Client: An isoleucine stands out on a loop of my target, large ribosomal subunit protein uL24 from Bacteria, where the helices of a 79-residue minibinder meet it.

The target sequence is: MAKAKVHVKKGDTVMVISGKSAGKKGKVLEVMPKEGRLVVEGANIAKRHTRPTQKMPQGGIVEKEAPMAGSNVMIFCPKCNAPRRINKEKVTAGGREKRIRVCNKCGEAFDK

The starting binder is: QLDYMEAFAWFLYKVFEGGPEEVKRSGREAMEAIRRERGKISKKDAYKMLKAFKMLREKNPQYKKLAEELIREVEKLLQ

Predicted structure:
């Protein structure tokens, strides 16, 4: 069936525009394309209660980035130093045409 | 010049990272972008912005007046 895609990739810098983490800027750590979700460094921190283990006999609360919807982020263009929309551009590499993601304003490539 | 969603994202970032003057400036830019592009803003985006501006008002009392202005501008989109 139709795949739920995310417009950003692991390693992109993004800005969070919705949810409790709105306003944060961070690197994409993981993308979950089937779910249309991603994990952003330093954003959407969730508390998890841990059970006692050998390494942590008392247990505790750990904080870790939880997934968020792709619609909650915009890509950050390092050349513009601003959040931007993504356009696709055809380029020829190795005799083949392919579409790469570029900044909608300055044309800086996000793929490579 | 930022479109309305870019200006919105930039404003949220400045609330998190910037000083008072940067927040006020970026907030004014967001307000003007919303006004400029009023006919292009979907209800989905309007609700997203409204929720964020209400959260700004709640969590940042120093920006309450600015947040209320932004809320009013977005509410016009939903009328």
């Amino acid at each position: 069936m139709a795949k739920a895609k995310v417009h950003v990739k692991k390693g992109d810098t993004v800005m969070v525009i919705s949810g409790k983490s709105a306003g944060k800027k961070g690197k994409v750590l993981e993308v979950m394309p089937k779910e249309g979700r991603l994990v952003v460094e330093g954003a959407n921190i969730a508390k998890r209660h841990t059970r006692p283990t050998q390494k942590m006999p008392q247990g505790g609360i750990v904080e870790k980035e939880a997934p968020m919807a792709g619609s909650n982020v915009m890509i950050f263009c390092p050349k513009c130093n601003a959040p931007r929309r993504i356009n696709k551009e055809k380029v020829t590499a190795g005799g083949r045409e392919k579409r790469i993601r570029v900044c909608n304003k300055c044309g800086e490539a996000f793929d490579k | 010049q930022l479109d309305y969603m870019e200006a919105f994202a930039w404003f949220l970032y400045k609330v998190f990272e910037g000083g008072p003057e940067e927040v006020k400036r970026s907030g004014r830019e967001a307000m003007e972008a919303i006004r400029r592009e009023r006919g292009k803003i979907s209800k989905k985006d309007a609700y997203k912005m409204l929720k964020a501006f209400k959260m700004l008002r709640e969590k940042n009392p120093q920006y309450k007046k600015l947040a209320e202005e932004l809320i009013r501008e977005v509410e016009k989109l939903l009328q």

Consultant: That is target Ile17, and binder Met5, Phe8, Leu12 and Lys48 all start against it. The binder's first helix also covers target Met15, Met74 and Pro83, while its N-terminal end faces the target's basic Arg84, Arg85 and Lys105. Every structure and change in binding here is predicted, not measured.

Client: Each mutant is built on the current lead and compared with it, beginning with that starting binder. How would you characterise the impact of Met55Asp on the bound state?

Consultant: The bound state is predicted to be essentially unaltered. Binder Met55, in the third helix, rests against target Lys20, whereas aspartate finds no lasting partner, even with that positive charge nearby. The methionine contact appears dispensable, but the swap brings no advantage and is not kept.

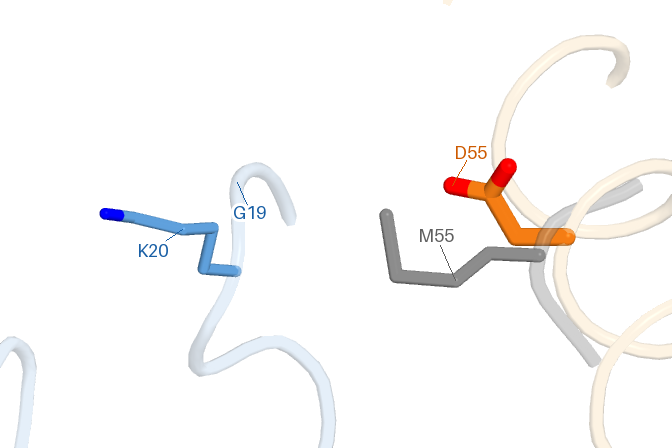
Met55Asp beside target Gly19 and Lys20, with the old side chain in gray, the new one in orange and target residues in blue. Only one of the repeated predictions is pictured each time, with dashes for its possible hydrogen bonds; a bond that most other predictions lack is treated as absent in the text.

Client: If the binder carried Gln1Glu/Trp10Gln, would its binding get stronger?

Consultant: No, it is expected to weaken instead. Binder residue 1 keeps its backbone hydrogen bond to target Lys105, but Gln10 only grazes target Ala82 and Pro83, which the tryptophan covers. Binder Glu6 also trades its salt bridge with target Arg84 for one with Lys105. Losing the broad ring is a plausible cause, though the two swaps are not separated.

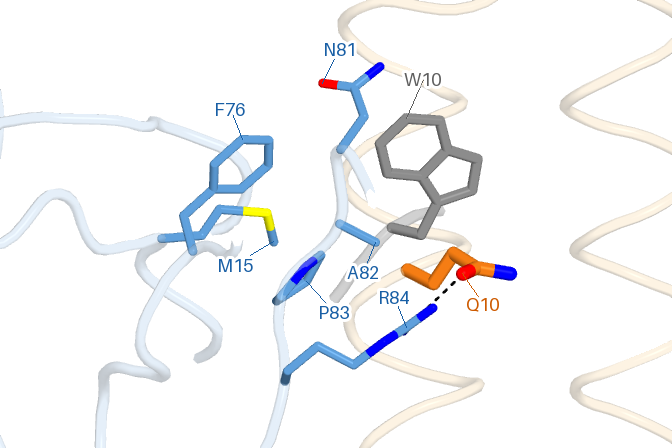
Trp10Gln with target Met15, Phe76, Ala82, Pro83 and Arg84.

Client: Is binding preserved in the Arg25Lys/Arg36Lys mutant?

Consultant: Yes, essentially preserved in the prediction. Both positions lie in the binder's second helix, keep their positive charge and have no sustained contact with the target before or after. Binder Glu6 picks up a hydrogen bond to the backbone of target Arg85, without evident benefit. The current lead stays.

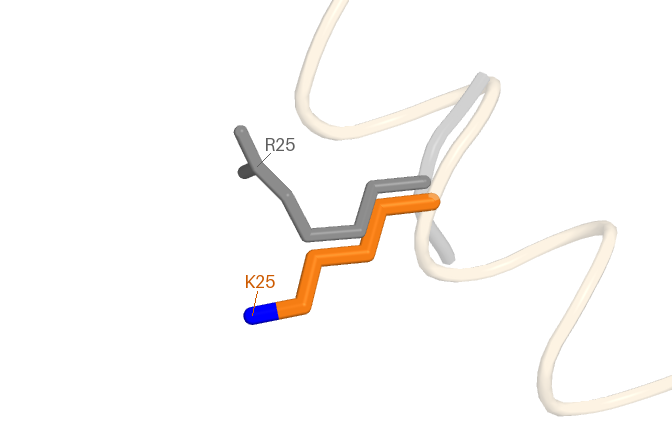
Arg25Lys, with no target residue near enough to be drawn.

Client: Is binding gained or reduced with Asp3Phe/Met5Gln?

Consultant: Predicted binding is greatly reduced. In the current lead, Asp3 in the N-terminal loop pairs with target Arg85, and Met5 in the first helix lies against target Ile17 and Met74. The mutant cannot be placed reliably, so its contacts are unknown. Removing a salt bridge or making a hydrophobic contact polar could each be responsible.

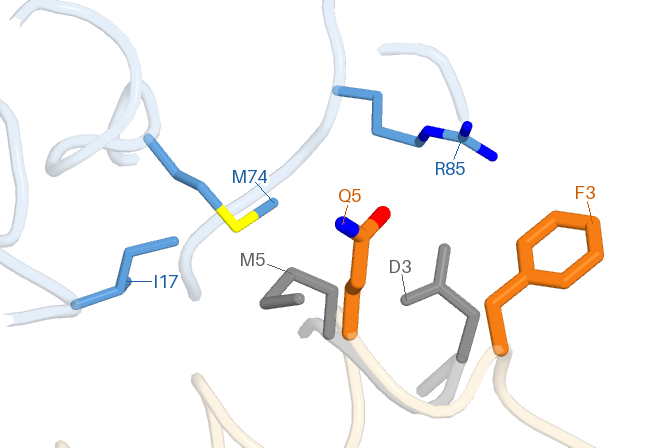
Asp3Phe/Met5Gln with target Ile17, Met74 and Arg85.

Client: Is Met5Glu alone an upgrade?

Consultant: No, a large predicted downgrade, again without a dependable bound arrangement. This time binder position 5 is isolated. Methionine offers a flexible, nonpolar chain to target Ile17 and Met74, and a carboxylate there would probably have to shed water with little in return.

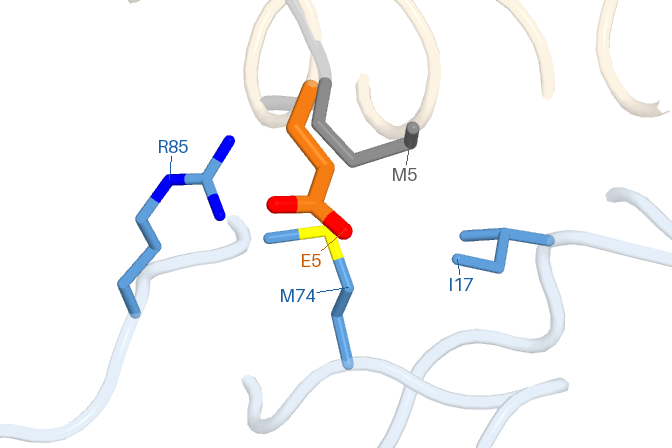
Met5Glu, laid onto the earlier design's pose, with target Ile17, Met74 and Arg85.

Client: How does the Leu12Val mutant compare with the current lead in affinity?

Consultant: Its computed affinity falls short. Binder Leu12, in the first helix, sits against target Ile17, while the shorter valine touches target Ala22 instead. Binder Phe16 shifts from target Lys24 to Ala22, and binder Lys48 loses Ile17 too. That suggests leucine's reach helps seat the binder around the isoleucine.

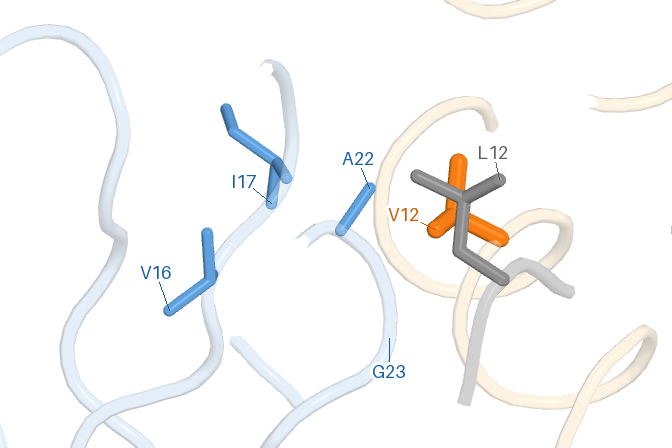
Leu12Val with target Val16, Ile17, Ala22 and Gly23.

Client: What does Ala9Val do to the bound state?

Consultant: The modelled bound state is destabilised. Binder Ala9, in the first helix, meets target Pro83; valine keeps that contact and also reaches target Met15, Ile17 and Met74. Added hydrophobic contacts do not by themselves explain a loss. The space may be too tight for a branched side chain, or valine may suit the helix less well.

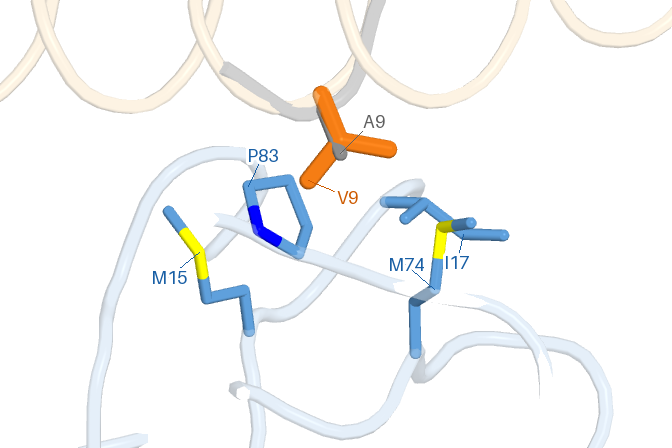
Ala9Val among target Met15, Ile17, Met74 and Pro83.

Client: Would Leu12Tyr make binding stronger?

Consultant: No, it is predicted to weaken sharply. Leucine's contact with target Ile17 gives way to a complex too uncertain to describe. My inference is that a long aromatic ring with a polar tip cannot fit where the binder's helix passes this target loop.

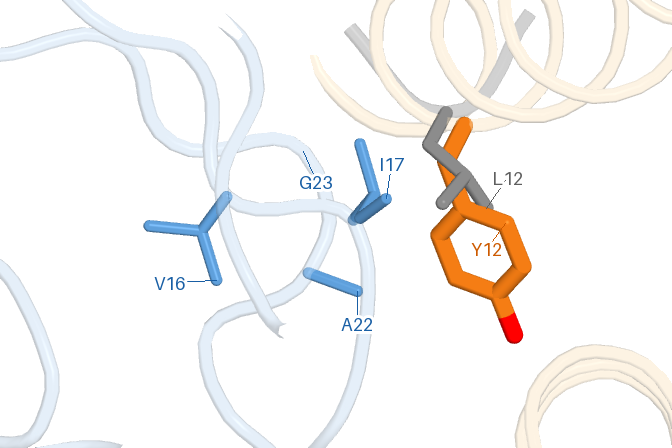
Leu12Tyr beside target Val16, Ile17, Ala22 and Gly23.

Client: Is binding preserved with Leu12Ile?

Consultant: No, the prediction is that it's reduced. Like valine, isoleucine touches target Ala22 in place of Ile17. Binder Lys48 again loses Ile17, and binder Met5 comes off target Met74. Isoleucine matches leucine in size, so shape seems to matter: both isoleucine and valine branch right next to the backbone, while leucine branches farther out.

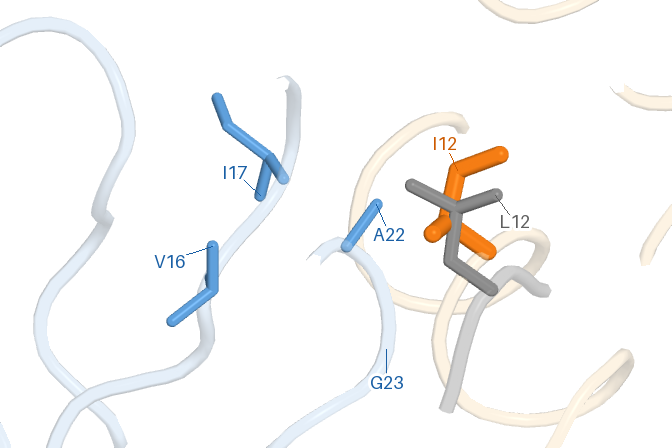
Leu12Ile with target Val16, Ile17, Ala22 and Gly23.

Client: Does Tyr13Trp gain binding or reduce it?

Consultant: It reduces computed binding. Binder Tyr13, in the first helix, lies across target Met15 and Lys25. Tryptophan holds both and extends to target Phe76, so the contacts offer no clear explanation. As with Ala9Val, touching more of the target need not make a better design.

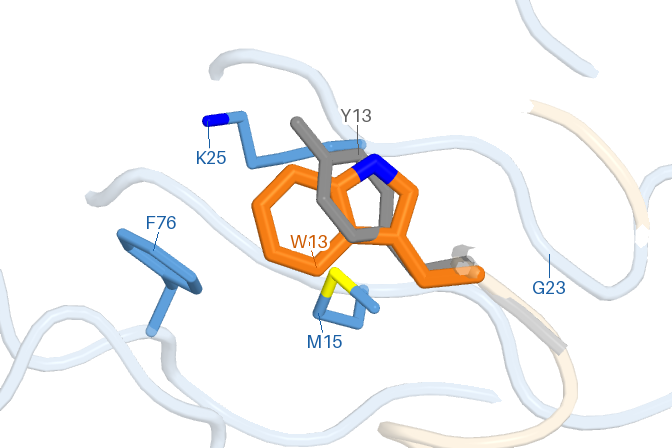
Tyr13Trp with target Met15, Gly23, Lys25 and Phe76.

Client: Is Glu6Ser/Phe8Lys an upgrade?

Consultant: No, a steep downgrade in predicted binding, with no trustworthy placement on the target. Both positions are in the binder's first helix. Glu6 forms a salt bridge with target Arg84 and a hydrogen bond with Asn104, while Phe8 touches target Ile17. Serine lacks glutamate's charge and reach, and lysine brings a charge toward a nonpolar surface. Either could hurt.

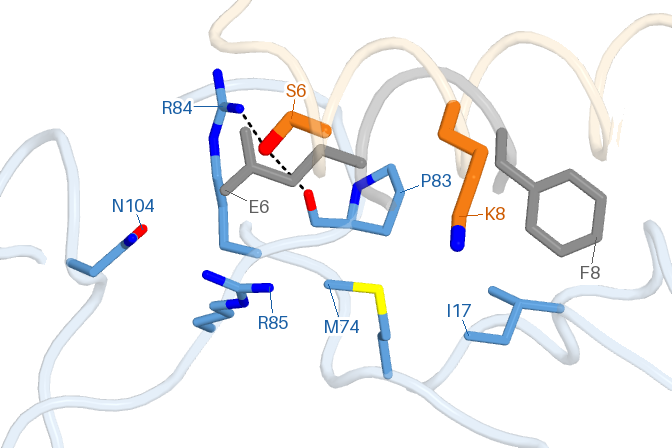
Glu6Ser/Phe8Lys with target Ile17, Met74, Arg84, Arg85 and Asn104.

Client: How does Tyr13Val/Lys48Val compare with the current lead?

Consultant: It falls far short in expected affinity, and how it would sit is unclear. It gives up the ring over target Met15 and Lys25, along with binder Lys48, which reaches from the third helix to target Ile17 and Ser18 and hydrogen bonds to the backbone of Ser71. Valine may be too short for these roles, but the blame cannot be divided here.

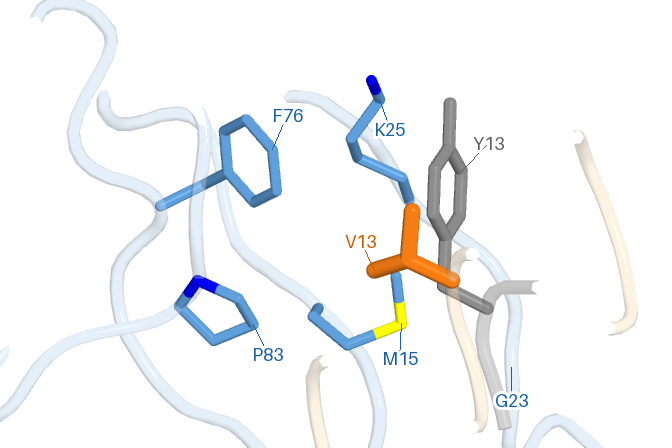
Tyr13Val with target Met15, Gly23, Lys25, Phe76 and Pro83.

Client: How does Glu6Leu affect the bound state?

Consultant: It is predicted to be strongly destabilised. No reliable complex emerges, and leucine could supply neither the salt bridge to target Arg84 nor the side-chain hydrogen bond to Asn104. Changing binder Glu6 alone is thus enough for a large setback. Together with the serine-containing mutant, this points to a need for an acid here.

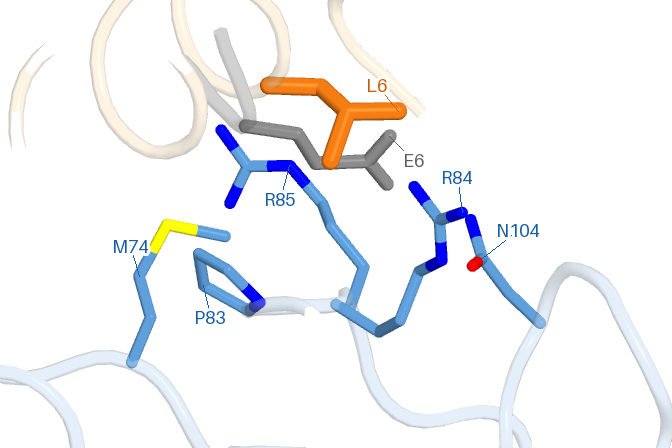
Glu6Leu with target Met74, Pro83, Arg84, Arg85 and Asn104.

Client: If the binder carried Lys48Leu, would it bind more strongly?

Consultant: No, modelled binding stays about the same. Leucine still touches target Ser18, but loses Ile17 and the hydrogen bond to the Ser71 backbone. Lysine's charge and hydrogen bond therefore seem replaceable, perhaps because leucine's nonpolar packing compensates. The starting binder remains the current lead.

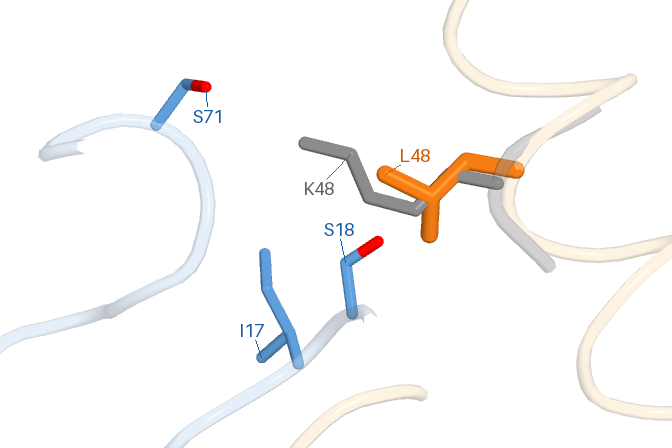
Lys48Leu with target Ile17, Ser18 and Ser71.

Client: Does the Gln1Ile mutant preserve binding?

Consultant: No, predicted binding is reduced. The binder's first residue hydrogen bonds to target Lys105 through its backbone with either side chain, so the contacts do not account for this. An exposed chain end may simply prefer a polar residue.

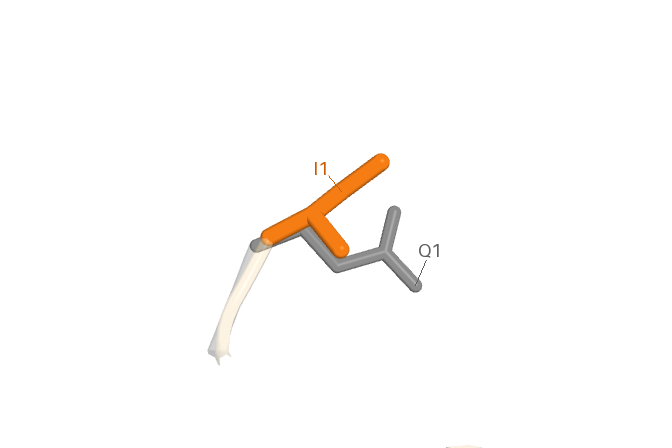
Gln1Ile, with no target residue close enough to be shown.

Client: Is binding gained or reduced with Leu2Asp/Phe16Lys?

Consultant: Gained, according to the prediction. Binder Leu2, in the N-terminal loop, only brushes target Ala82 and Arg84, whereas aspartate forms salt bridges with Arg84 and Lys105. In the first helix, Lys16 keeps phenylalanine's contact with target Gly23 but loses Lys24. Binder Glu6 also gains a salt bridge to target Lys105, and binder Trp10 reaches target Met15.

Another acid facing the basic patch is an appealing explanation, but neither swap appears alone, so neither can take the credit. Both carry forward in what is now the current lead.

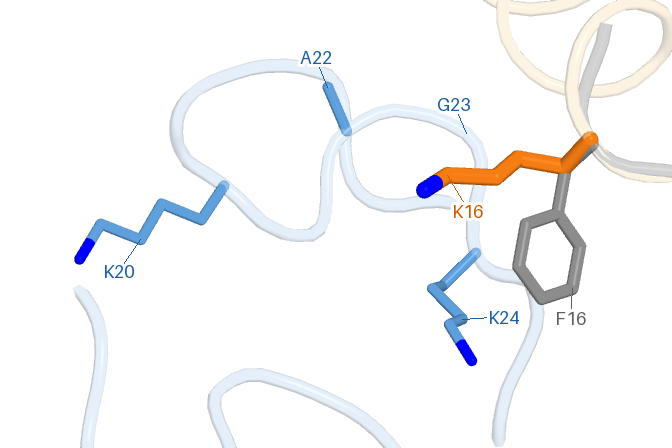
Phe16Lys with target Lys20, Ala22, Gly23 and Lys24.

Client: Is Tyr13Ser an upgrade on that?

Consultant: No, a predicted downgrade. Serine still touches target Met15 but no longer reaches Lys25, and binder Trp10 loses its contact with Met15. Since tryptophan also does worse here, tyrosine may be about the size this surface accommodates, spanning the methionine and the lysine's hydrocarbon stem. Tyr13 stays.

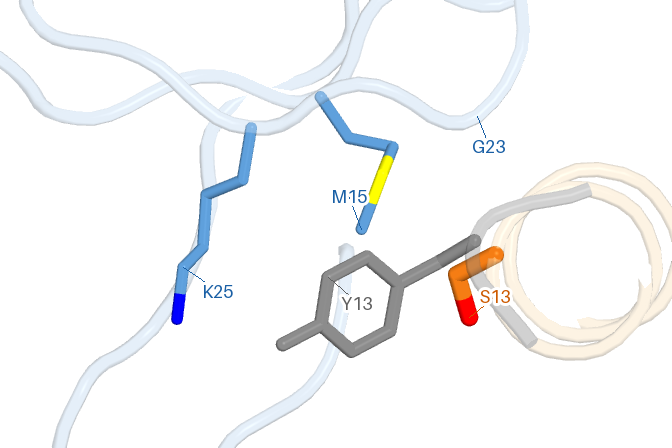
Tyr13Ser with target Met15, Gly23 and Lys25.

Client: How does the Lys48Arg mutant compare with the current lead in affinity?

Consultant: It outperforms the current lead in computed affinity. Arginine keeps the contact with target Ile17 and the hydrogen bond to the Ser71 backbone, and turns a simple touch on Ser18 into a hydrogen bond. Elsewhere, binder Asp3 settles against target Arg85, while binder Trp10 loses target Met15.

Arginine's broad guanidinium group can donate hydrogen bonds in several directions. Bridging the target's serines plausibly gives it an edge that lysine and leucine lack. This swap joins the current lead.

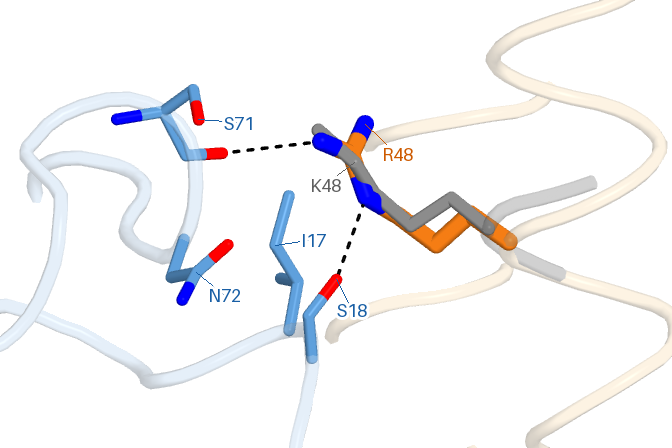
Lys48Arg with target Ile17, Ser18, Ser71 and Asn72.

Client: How would you characterise the impact of Phe8Leu?

Consultant: The bound state is predicted to be destabilised, so the swap is dropped. In the current lead, binder Phe8 only skims target Ile17. Leucine makes no persistent target contact, and binder Met5 moves against Ile17. So light a lost contact hardly explains the result; the ring may also support the binder's own fold.

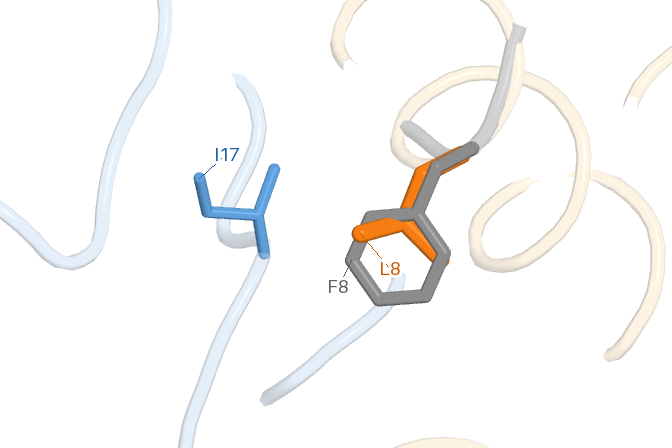
Phe8Leu beside target Ile17.

Client: Which design comes out best overall?

Consultant: The one carrying Leu2Asp/Phe16Lys/Lys48Arg. Its predicted binding is far better than the starting binder's, and its interface is modelled with confidence.

Its sequence is: QDDYMEAFAWFLYKVKEGGPEEVKRSGREAMEAIRRERGKISKKDAYRMLKAFKMLREKNPQYKKLAEELIREVEKLLQ

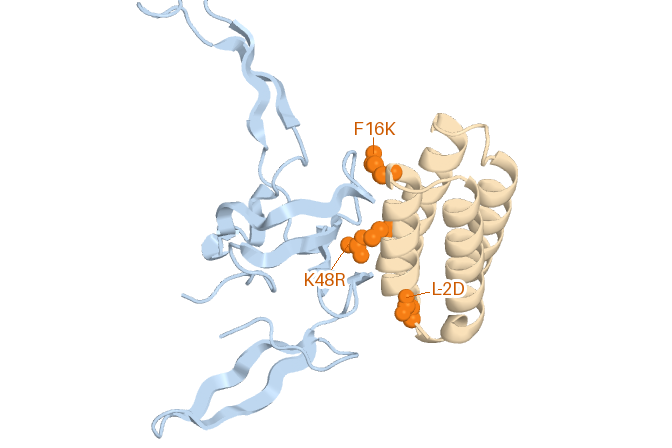
The whole final complex, with the target in pale blue, the binder in pale orange and the side chains that differ from the start as orange spheres.

Client: What does this target want from a binder?

Consultant: The predictions favour an acidic N-terminal region facing target Arg84, Arg85 and Lys105. Binder Glu6 has the clearest support. Asp2 and Asp3 add salt bridges, though the evidence for each comes from paired swaps.

Along the binder's first helix, they favour closely fitted side chains: nonpolar Met5 on target Met74, small Ala9 on Pro83, Leu12 on Ile17 and Ala22, and aromatic Tyr13 across Met15 and Lys25. Binder Phe8 is worth keeping, as probably is Trp10 over target Ala82 and Pro83. From the third helix, they favour Arg48, hydrogen bonding to target Ser18 and the Ser71 backbone. Binder positions 25, 36 and 55 tolerate the swaps tried.

They argue against an acid at binder position 5, losing the acid at 6, isoleucine at 1, and a much smaller or larger residue at 13. At 9 and 12, they favour keeping alanine and leucine over side chains that are bulkier or branch next to the backbone, even when those touch more of the target.